The target was Aste57867_19251, a protein from Saprolegniaceae.

Target sequence: MVMPVVYEVLNRCADAAAAAALLKYMQEGHHEDMLNTGCFTKSEFEQCAPTIFRSRYVAATQADLDRYLAEHAAAMRDDFQVQFPTGEVVCERMTWTSIGSFGDTAHQ

Starting minibinder sequence: SQQMLELKLFLRAFLQFKRMMNRFIKEFVEDEQEKQMLLQMLQQIFNMFFAMYRQASAQIDAASGGGKKKKKDDDDQ

Here is the predicted structure of the unmutated complex.
Amino acid sequence: MVMPVVYEVLNRCADAAAAAALLKYMQEGHHEDMLNTGCFTKSEFEQCAPTIFRSRYVAATQADLDRYLAEHAAAMRDDFQVQFPTGEVVCERMTWTSIGSFGDTAHQ
Amino acid sequence: SQQMLELKLFLRAFLQFKRMMNRFIKEFVEDEQEKQMLLQMLQQIFNMFFAMYRQASAQIDAASGGGKKKKKDDDDQ
């Protein structure tokens, strides 16, 4: 059975101005661009504090995430650098593999 | 490098163009087979552009004298 993989990017912004710019960047098209790579089936954009955000991109398979990293990630990271060139947004990237899914698998 | 910044700004413009074309095709092309063909063609054009972008980026880095960094072989251990 092939399990989905979540590609997660955590963004820590230096101040409120950087946070507002990140929110605009993410909502105006960046998530759409990520989905348009064809490597992800959905995404979530979340906030846990005024200056801390998270993007989660669901790849149907590890091969899809590998393709994103090989073919698209450099372009997306370079575009991010143009928008946030002074280190005002610090990014942490993680990959999550599903170990279990609960709640939905019981009904037919 | 100023050449690298200019190349990255061009990349940004091209990504915005791709987004707008995806939106246009999805919104205004009614036939599903034609829509998928056009989206695939657009993706292929971007892939070709990105390959050229990566080559240009590597050439700019090499021309800037940054192609030889000997302090990175230690990460293998």

All structures and binding effects described here were model predictions, and experiments might show something different.

Trial 1 introduced p.Lys18Arg/p.Arg19Glu/p.Arg54Glu into the starting baseline and gave a far poorer predicted binder, with no reliable placement on the target. In the baseline, binder Arg19 lay against target Gly29 and Glu32 and formed a salt bridge with Asp33. Binder Lys18 only grazed target Asn36 and Thr37, while Arg54 had no stable partner. Glutamate at position 19 probably faced repulsion from the acidic patch, although the three mutations were not separated.

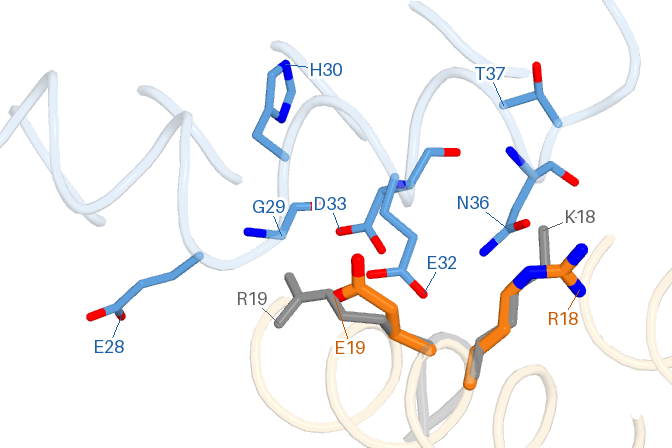
Binder p.Arg19Glu and p.Lys18Arg near target Glu32, Asp33 and Asn36, with old side chains in gray, new ones in orange and target residues in blue. Here and below, any dashes link polar atoms that lie close in one sampled model; some don't hold up in repeat predictions, and the text doesn't count them.

Trial 2, p.Asp74Glu, came out about level with the baseline in the prediction and was not kept. This binder loop position made no lasting contact with the target as either residue, so lengthening the side chain while preserving its charge had little to act on.

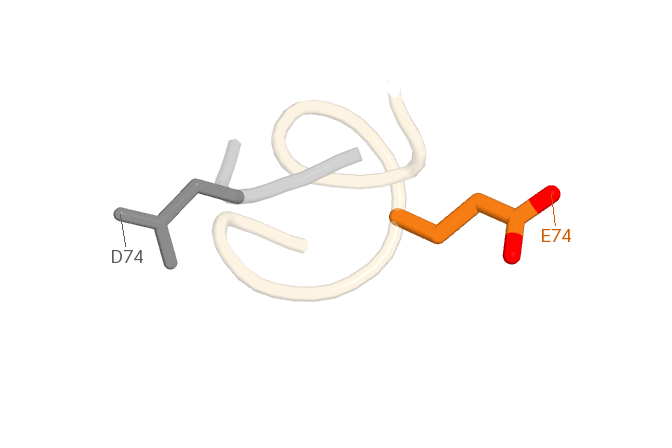
Binder p.Asp74Glu, with no target residue near enough to be drawn.

Trial 3, p.Arg19Gly, was expected to reduce affinity greatly. Glycine removed the side chain that had paired with target Asp33, and the binder could no longer be positioned with confidence. This single mutation showed that position 19 mattered, though glycine's tendency to destabilize helices may have added to the cost of the missing contacts.

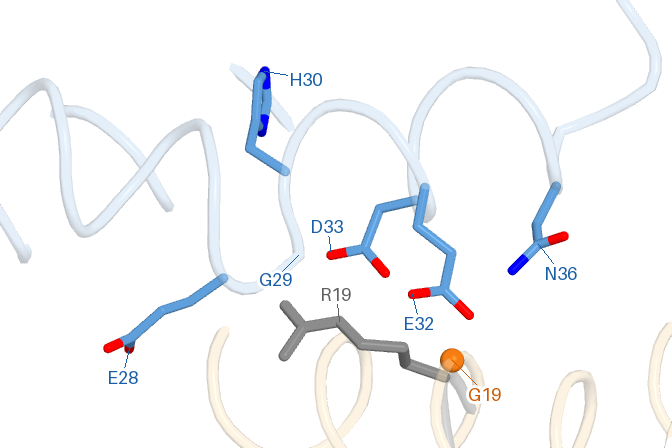
Binder p.Arg19Gly beside target Gly29, Glu32 and Asp33.

Trial 4, p.Leu15Phe/p.Arg19Met/p.Arg54Gln, was far inferior by the score. Binder Phe15 reached target Ala75 and Met76 as well as leucine's partner, Asp79. Binder Met19 kept only the contact with target Gly29, and position 54 stayed unengaged. The binder shifted, its Lys8 leaving target Asp78 and its Leu11 leaving target Ala75. The extra aromatic packing apparently could not make up for these losses.

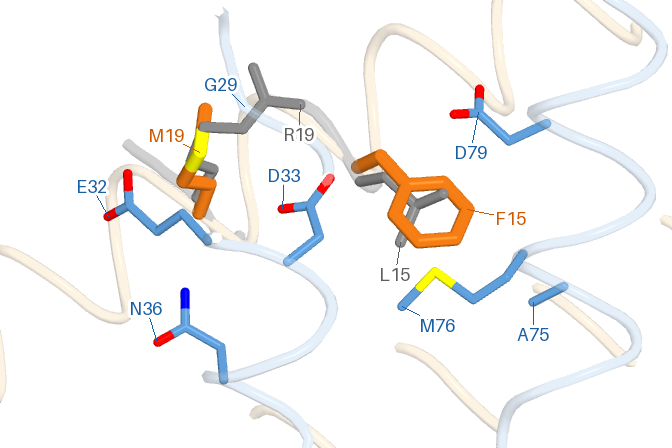
Binder p.Arg19Met and p.Leu15Phe with target Gly29, Asp33, Ala75, Met76 and Asp79.

Trial 5, p.Leu9Tyr/p.Leu15Ile/p.Phe46Leu, came out far behind in the prediction. Binder Tyr9 lost leucine's faint contact with target Val82, Ile15 still rested on target Asp79, and position 46 brushed target Asn36 instead of His72. Elsewhere, binder Lys8 lost its salt bridge, Arg12 traded its hydrogen bond to target Gln83 for packing, and Arg19 left target Glu32. These scattered changes did not clearly account for so large a drop.

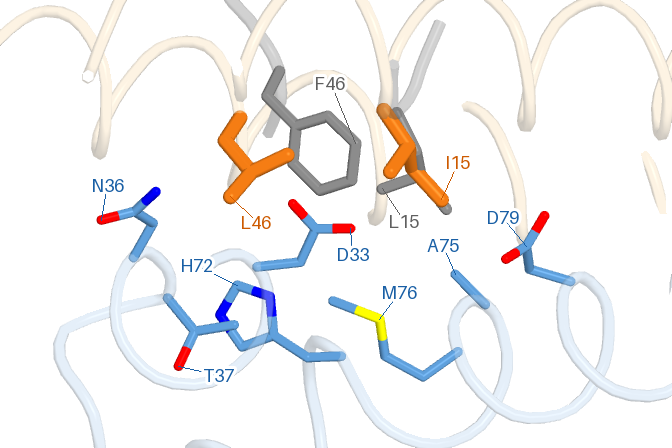
Binder p.Leu15Ile and p.Phe46Leu among target Asn36, His72 and Asp79.

Trial 6, p.Arg12Ala/p.Asn22Tyr/p.Phe46Lys, produced a much poorer predicted binder whose binding mode was uncertain. In the baseline, binder Arg12 formed a salt bridge with target Asp79 and a hydrogen bond with Gln83. Binder Asn22 lay against target Asn36, and Phe46 skimmed target His72. Alanine could supply neither of arginine's polar interactions, a plausible cause, but the other mutations may also have contributed.

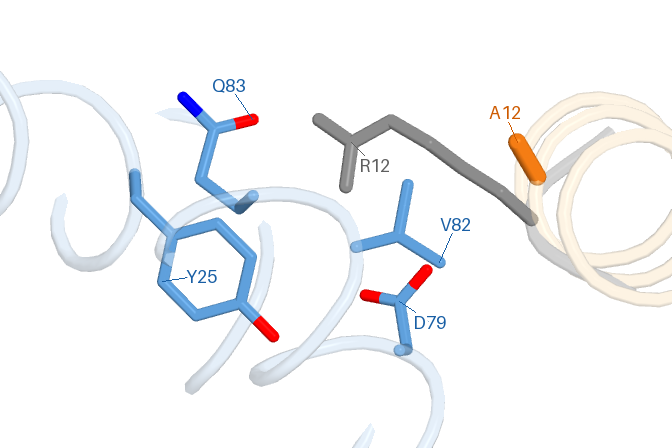
Binder p.Arg12Ala facing target Asp79, Val82 and Gln83.

Trial 7, p.Lys8Asn/p.Lys18Leu/p.Tyr53Lys, was expected to reduce affinity sharply, and no dependable complex emerged. Binder Lys8 had packed against target Val82 and formed a salt bridge with Asp78, which also took a hydrogen bond from binder Tyr53. Both partners of that aspartate changed along with the lightly engaged binder Lys18, so no single mutation could be blamed.

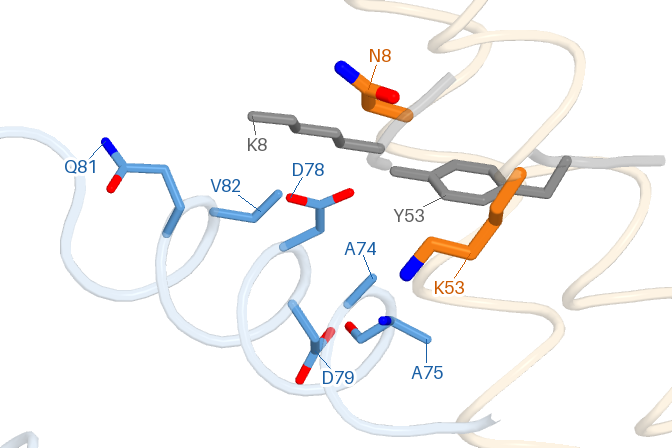
Binder p.Lys8Asn and p.Tyr53Lys around target Ala75, Asp78 and Val82.

Trial 8, p.Asn22Ser/p.Phe46Leu/p.Arg54Ile, was inferior by the score. The shorter binder Ser22 scarcely reached target Asn36, while Leu46 settled against that residue and Ile54 against target Glu71. Binder Arg12 and Leu15 also gained packing, but Lys8 lost its salt bridge and Lys26 its hydrogen bond to target Asn36. Added packing was evidently no guarantee of improvement.

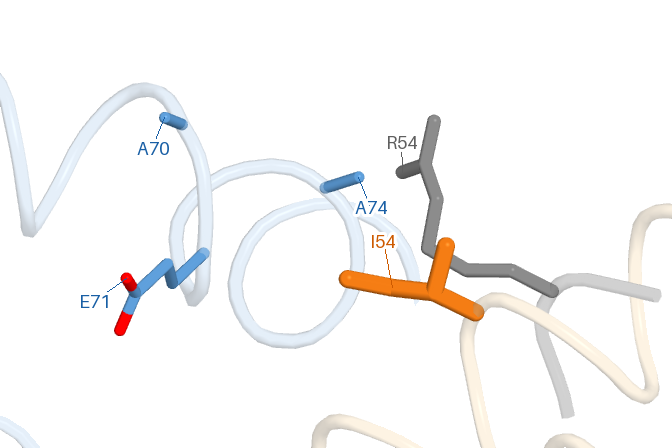
Binder p.Arg54Ile next to target Ala70, Glu71 and Ala74.

Trial 9, p.Arg19Thr, came out behind in the prediction. Threonine, short and neutral, only skimmed the patch around target Glu32 and Asp33 and made no salt bridge. Binder Arg12, Asn22 and Arg23 also lost contacts, though Leu11, Gln43 and Phe46 gained some. Together with the glycine result, this suggested that position 19 needed arginine's reach and positive charge.

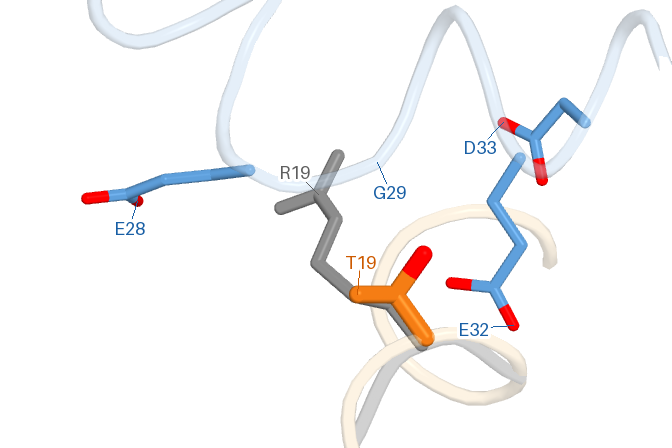
Binder p.Arg19Thr with target Glu28, Gly29, Glu32 and Asp33.

Trial 10, p.Gln43Leu, left predicted affinity essentially unchanged and was not carried forward. Binder Gln43 had lightly touched target Asn36, Thr37 and His72, whereas leucine sat against Thr37. Binder Asn47 gained a hydrogen bond to target His72 and Arg54 met target Glu71, but these additions brought no clear benefit.

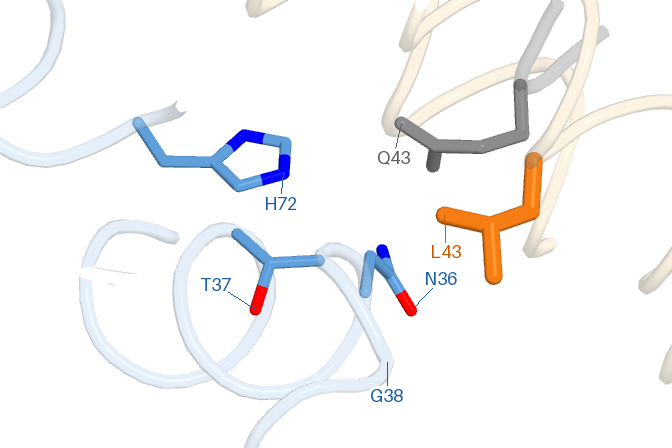
Binder p.Gln43Leu near target Asn36, Thr37 and His72.

Trial 11, p.Leu15Arg, gave a poorer predicted binder. Leucine had simply rested on target Asp79. Arginine formed salt bridges with target Asp33 and Asp79, hydrogen-bonded to Tyr25 and His30, and reached Met76, so the contacts alone did not explain the result. Possibly the cost of stripping water from a large charged group within the interface outweighed its new interactions.

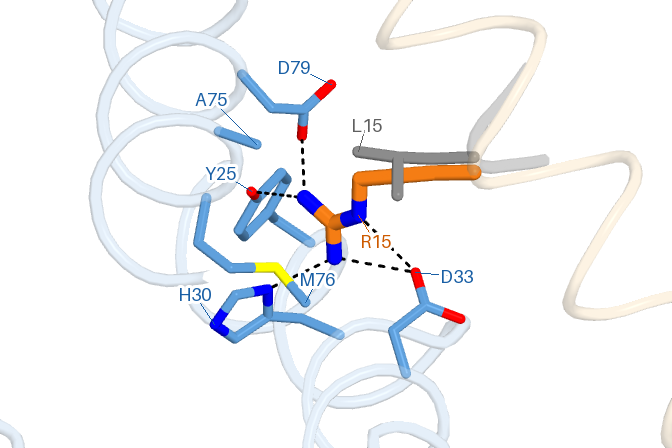
Binder p.Leu15Arg among target Tyr25, His30, Asp33, Met76 and Asp79.

Trial 12, p.Leu11Phe/p.Gln43Arg/p.Arg54Ile, was greatly inferior by the score. Binder Phe11 lay on target Ala75 as leucine had, Arg43 packed against target Thr37 and Gly38, and Ile54 found no stable partner. The salt bridge from binder Lys8 to target Asp78 disappeared. Extra bulk at positions 11 and 43 may have impaired the fit, but the contacts left the size of the decline unexplained.

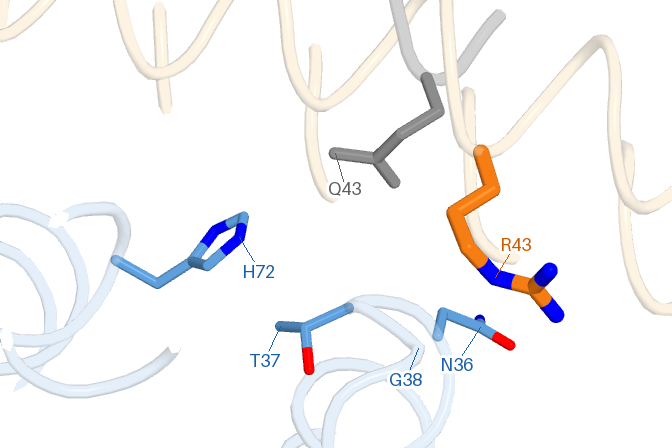
Binder p.Gln43Arg beside target Asn36, Thr37, Gly38 and His72.

Trial 13, p.Arg12Phe/p.Arg23Tyr/p.Arg54Gln, fell far behind in the prediction, with no trustworthy bound arrangement. Binder Arg12 and Arg23 had formed salt bridges with target Asp79 and Glu32, respectively, while Arg54 had been unengaged. Every mutation removed a positive charge, which probably suited this acidic surface poorly.

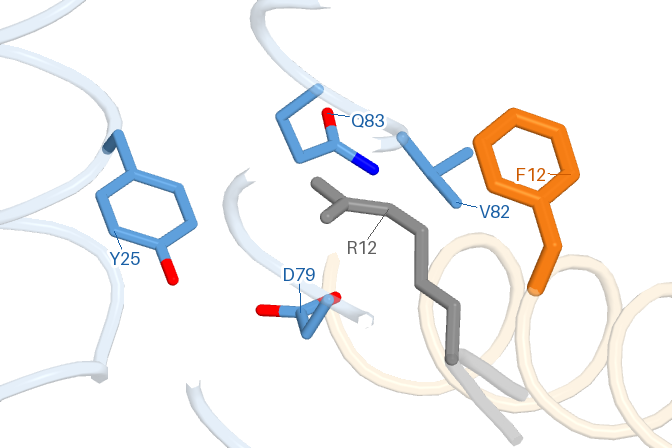
Binder p.Arg12Phe with target Tyr25, Asp79, Val82 and Gln83.

Trial 14, p.Arg19Met/p.Arg23Val/p.Phe50Ile, was expected to reduce affinity severely, and the binder's placement was unresolved. Neutral side chains replaced the arginines that had paired with target Asp33 and Glu32, and isoleucine replaced a ring lying across target Glu71, Ala74 and Ala75. Earlier single mutations made the loss of binder Arg19 a likely contributor.

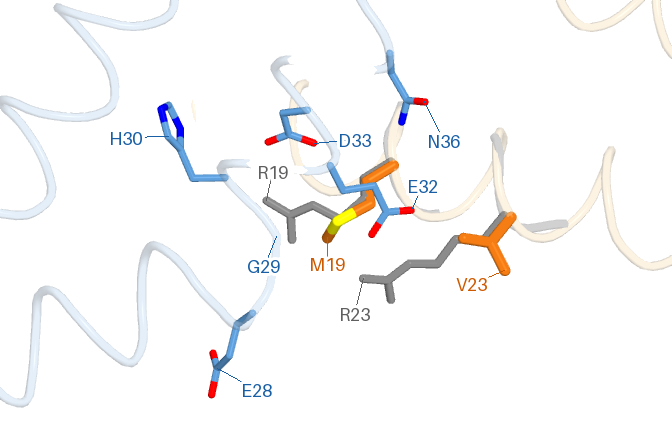
Binder p.Arg19Met and p.Arg23Val opposite target Gly29, Glu32 and Asp33.

Trial 15, p.Phe50Val, gave a better predicted binder and became the baseline. On the binder's second helix, valine contacted target His72 in place of phenylalanine's partners Glu71, Ala74 and Ala75. Binder Arg12 gained a hydrogen bond to the backbone of target Asp79. The smaller side chain may have let the helices seat more comfortably. Binder Lys8 lost its salt bridge and Lys26 its hydrogen bond, suggesting that neither interaction was essential.

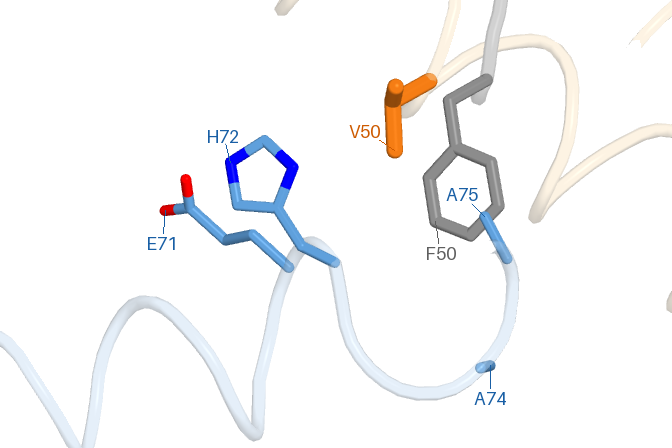
Binder p.Phe50Val alongside target Glu71, His72, Ala74 and Ala75.

Trial 16, p.Leu11Gln/p.Lys18Asn/p.Asp76Ala, was superior by the score, and its mutations joined Val50 in the baseline. Binder Gln11 preserved the packing on target Ala75 and added a hydrogen bond to its backbone. Binder Lys18 had by then been hydrogen-bonded to the backbone of target Asn36, which Asn18 only brushed and binder Phe46 now packed against. Loop position 76 made no lasting contact before or after. Glutamine's ability both to pack and to hydrogen-bond was an attractive explanation, but it was not tested alone.

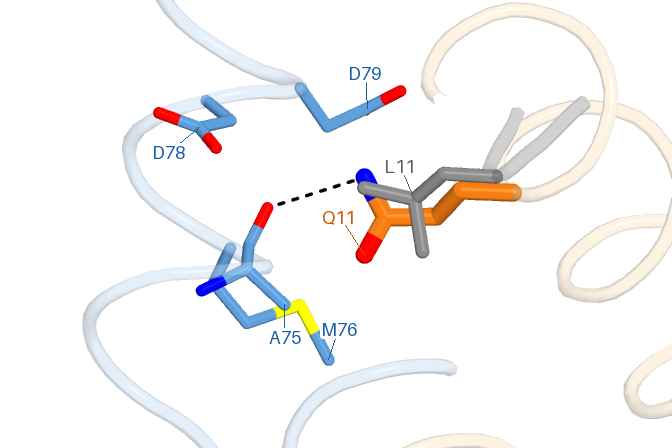
Binder p.Leu11Gln near target Ala75, Met76, Asp78 and Asp79.

Trial 17, p.Lys8Val/p.Val50Ala/p.Asp74Glu, was expected to enhance affinity and was adopted as the baseline. Binder Val8 kept lysine's packing on target Asp78 and Val82 and added Asp79. Binder Ala50 only grazed target Glu71 and His72, and Glu74 remained unengaged. Elsewhere, binder Leu5 reached target Val82, Arg19 packed against target Asp33, and Arg54 hydrogen-bonded to the backbone of target Glu71. Binder Leu15 and Tyr53 lost packing on target Asp79 and Asp78, respectively. Since p.Asp74Glu had been neutral alone, the smaller residues at 8 and 50 were the likelier contributors.

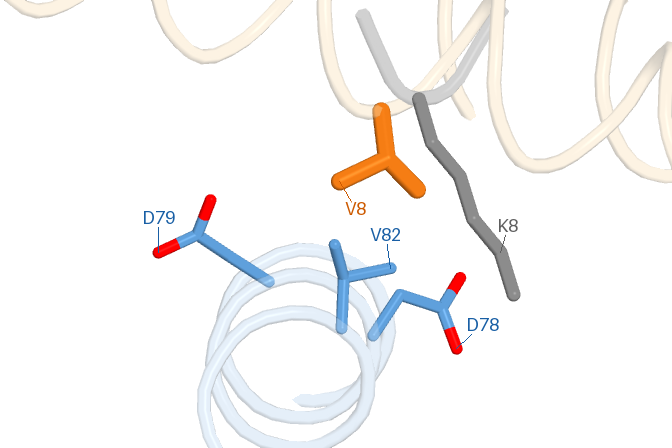
Binder p.Lys8Val facing target Asp78, Asp79 and Val82.

Trial 18, p.Asp75Glu, was about equal to the baseline by the score and was not retained. Binder Asp75, in the terminal loop, had made a glancing contact with target Arg93 that glutamate did not maintain. That contact apparently counted for little.

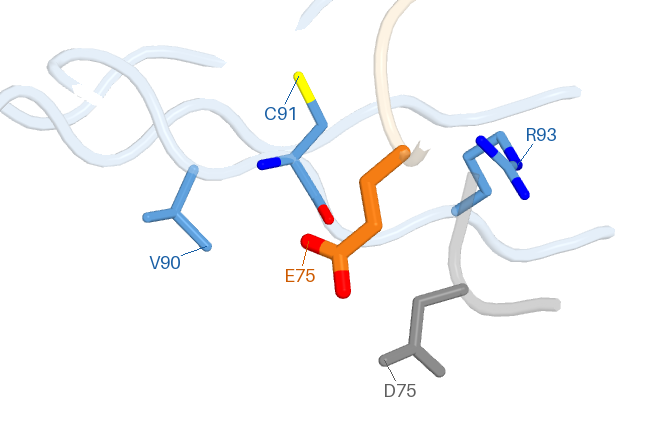
Binder p.Asp75Glu with target Val90, Cys91 and Arg93.

Trial 19, p.Leu15Ile/p.Arg19Met/p.Arg54Ile, came out far behind in the prediction and could not be placed reliably on the target. In the baseline, binder Leu15 and Arg19 both lay against target Asp33, with the arginine supplying a salt bridge, while binder Arg54 held target Glu71. Hydrophobic side chains could not reproduce the arginines' polar interactions, which probably contributed to the decline.

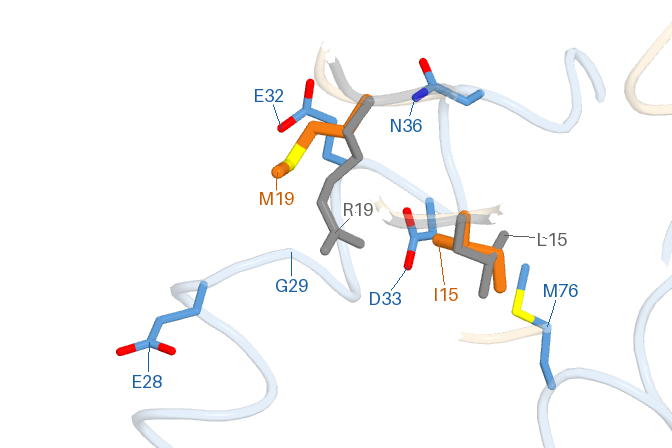
Binder p.Arg19Met and p.Leu15Ile near target Glu32, Asp33 and Met76.

The best design overall came from trial 17. It carried p.Lys8Val/p.Leu11Gln/p.Lys18Asn/p.Phe50Ala/p.Asp74Glu/p.Asp76Ala relative to the start and was a far better predicted binder, with a confidently modelled interface.

Final sequence: SQQMLELVLFQRAFLQFNRMMNRFIKEFVEDEQEKQMLLQMLQQIFNMFAAMYRQASAQIDAASGGGKKKKKDEDAQ

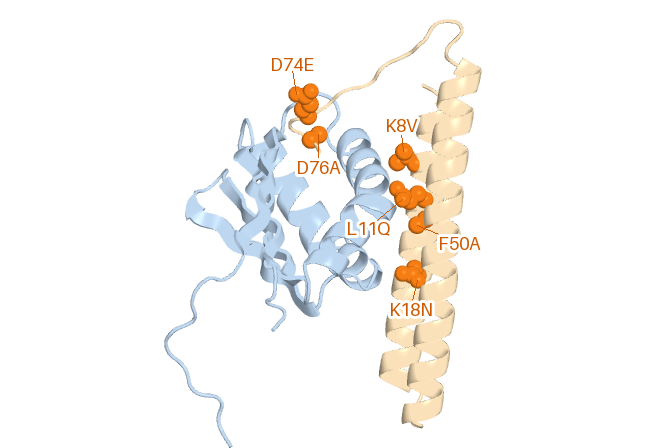
The whole final complex, with the target in pale blue, the binder in pale orange and side chains that differ from the start as orange spheres.

The predictions favored a first helix that presented arginines to the target's acidic residues: binder Arg19 to Asp33, Arg12 to Asp79 and Arg23 to Glu32. The evidence was strongest for Arg19, since the other two were replaced only in combinations. Around them, the best design used hydrophobic Leu5 and Val8 against target Val82, Gln11 on the backbone of target Ala75, Leu15 against target Asp33 and Asn22 against target Asn36.

On the binder's second helix, the predictions favored a small residue at position 50, with valine supported alone and alanine in combination. Aromatic Phe46 covered target Asn36, Thr37 and His72, while binder Gln43, Tyr53 and Arg54 supplied hydrogen bonds. The binder's tail met target Arg93 through the Ala76 backbone and target Arg77 through Gln77, but swapping aspartate for glutamate in that loop made little difference. The changes to avoid, by these predictions, were removing or reversing the charge of the first helix's interface arginines, placing arginine at position 15, and adding bulk merely to gain contacts.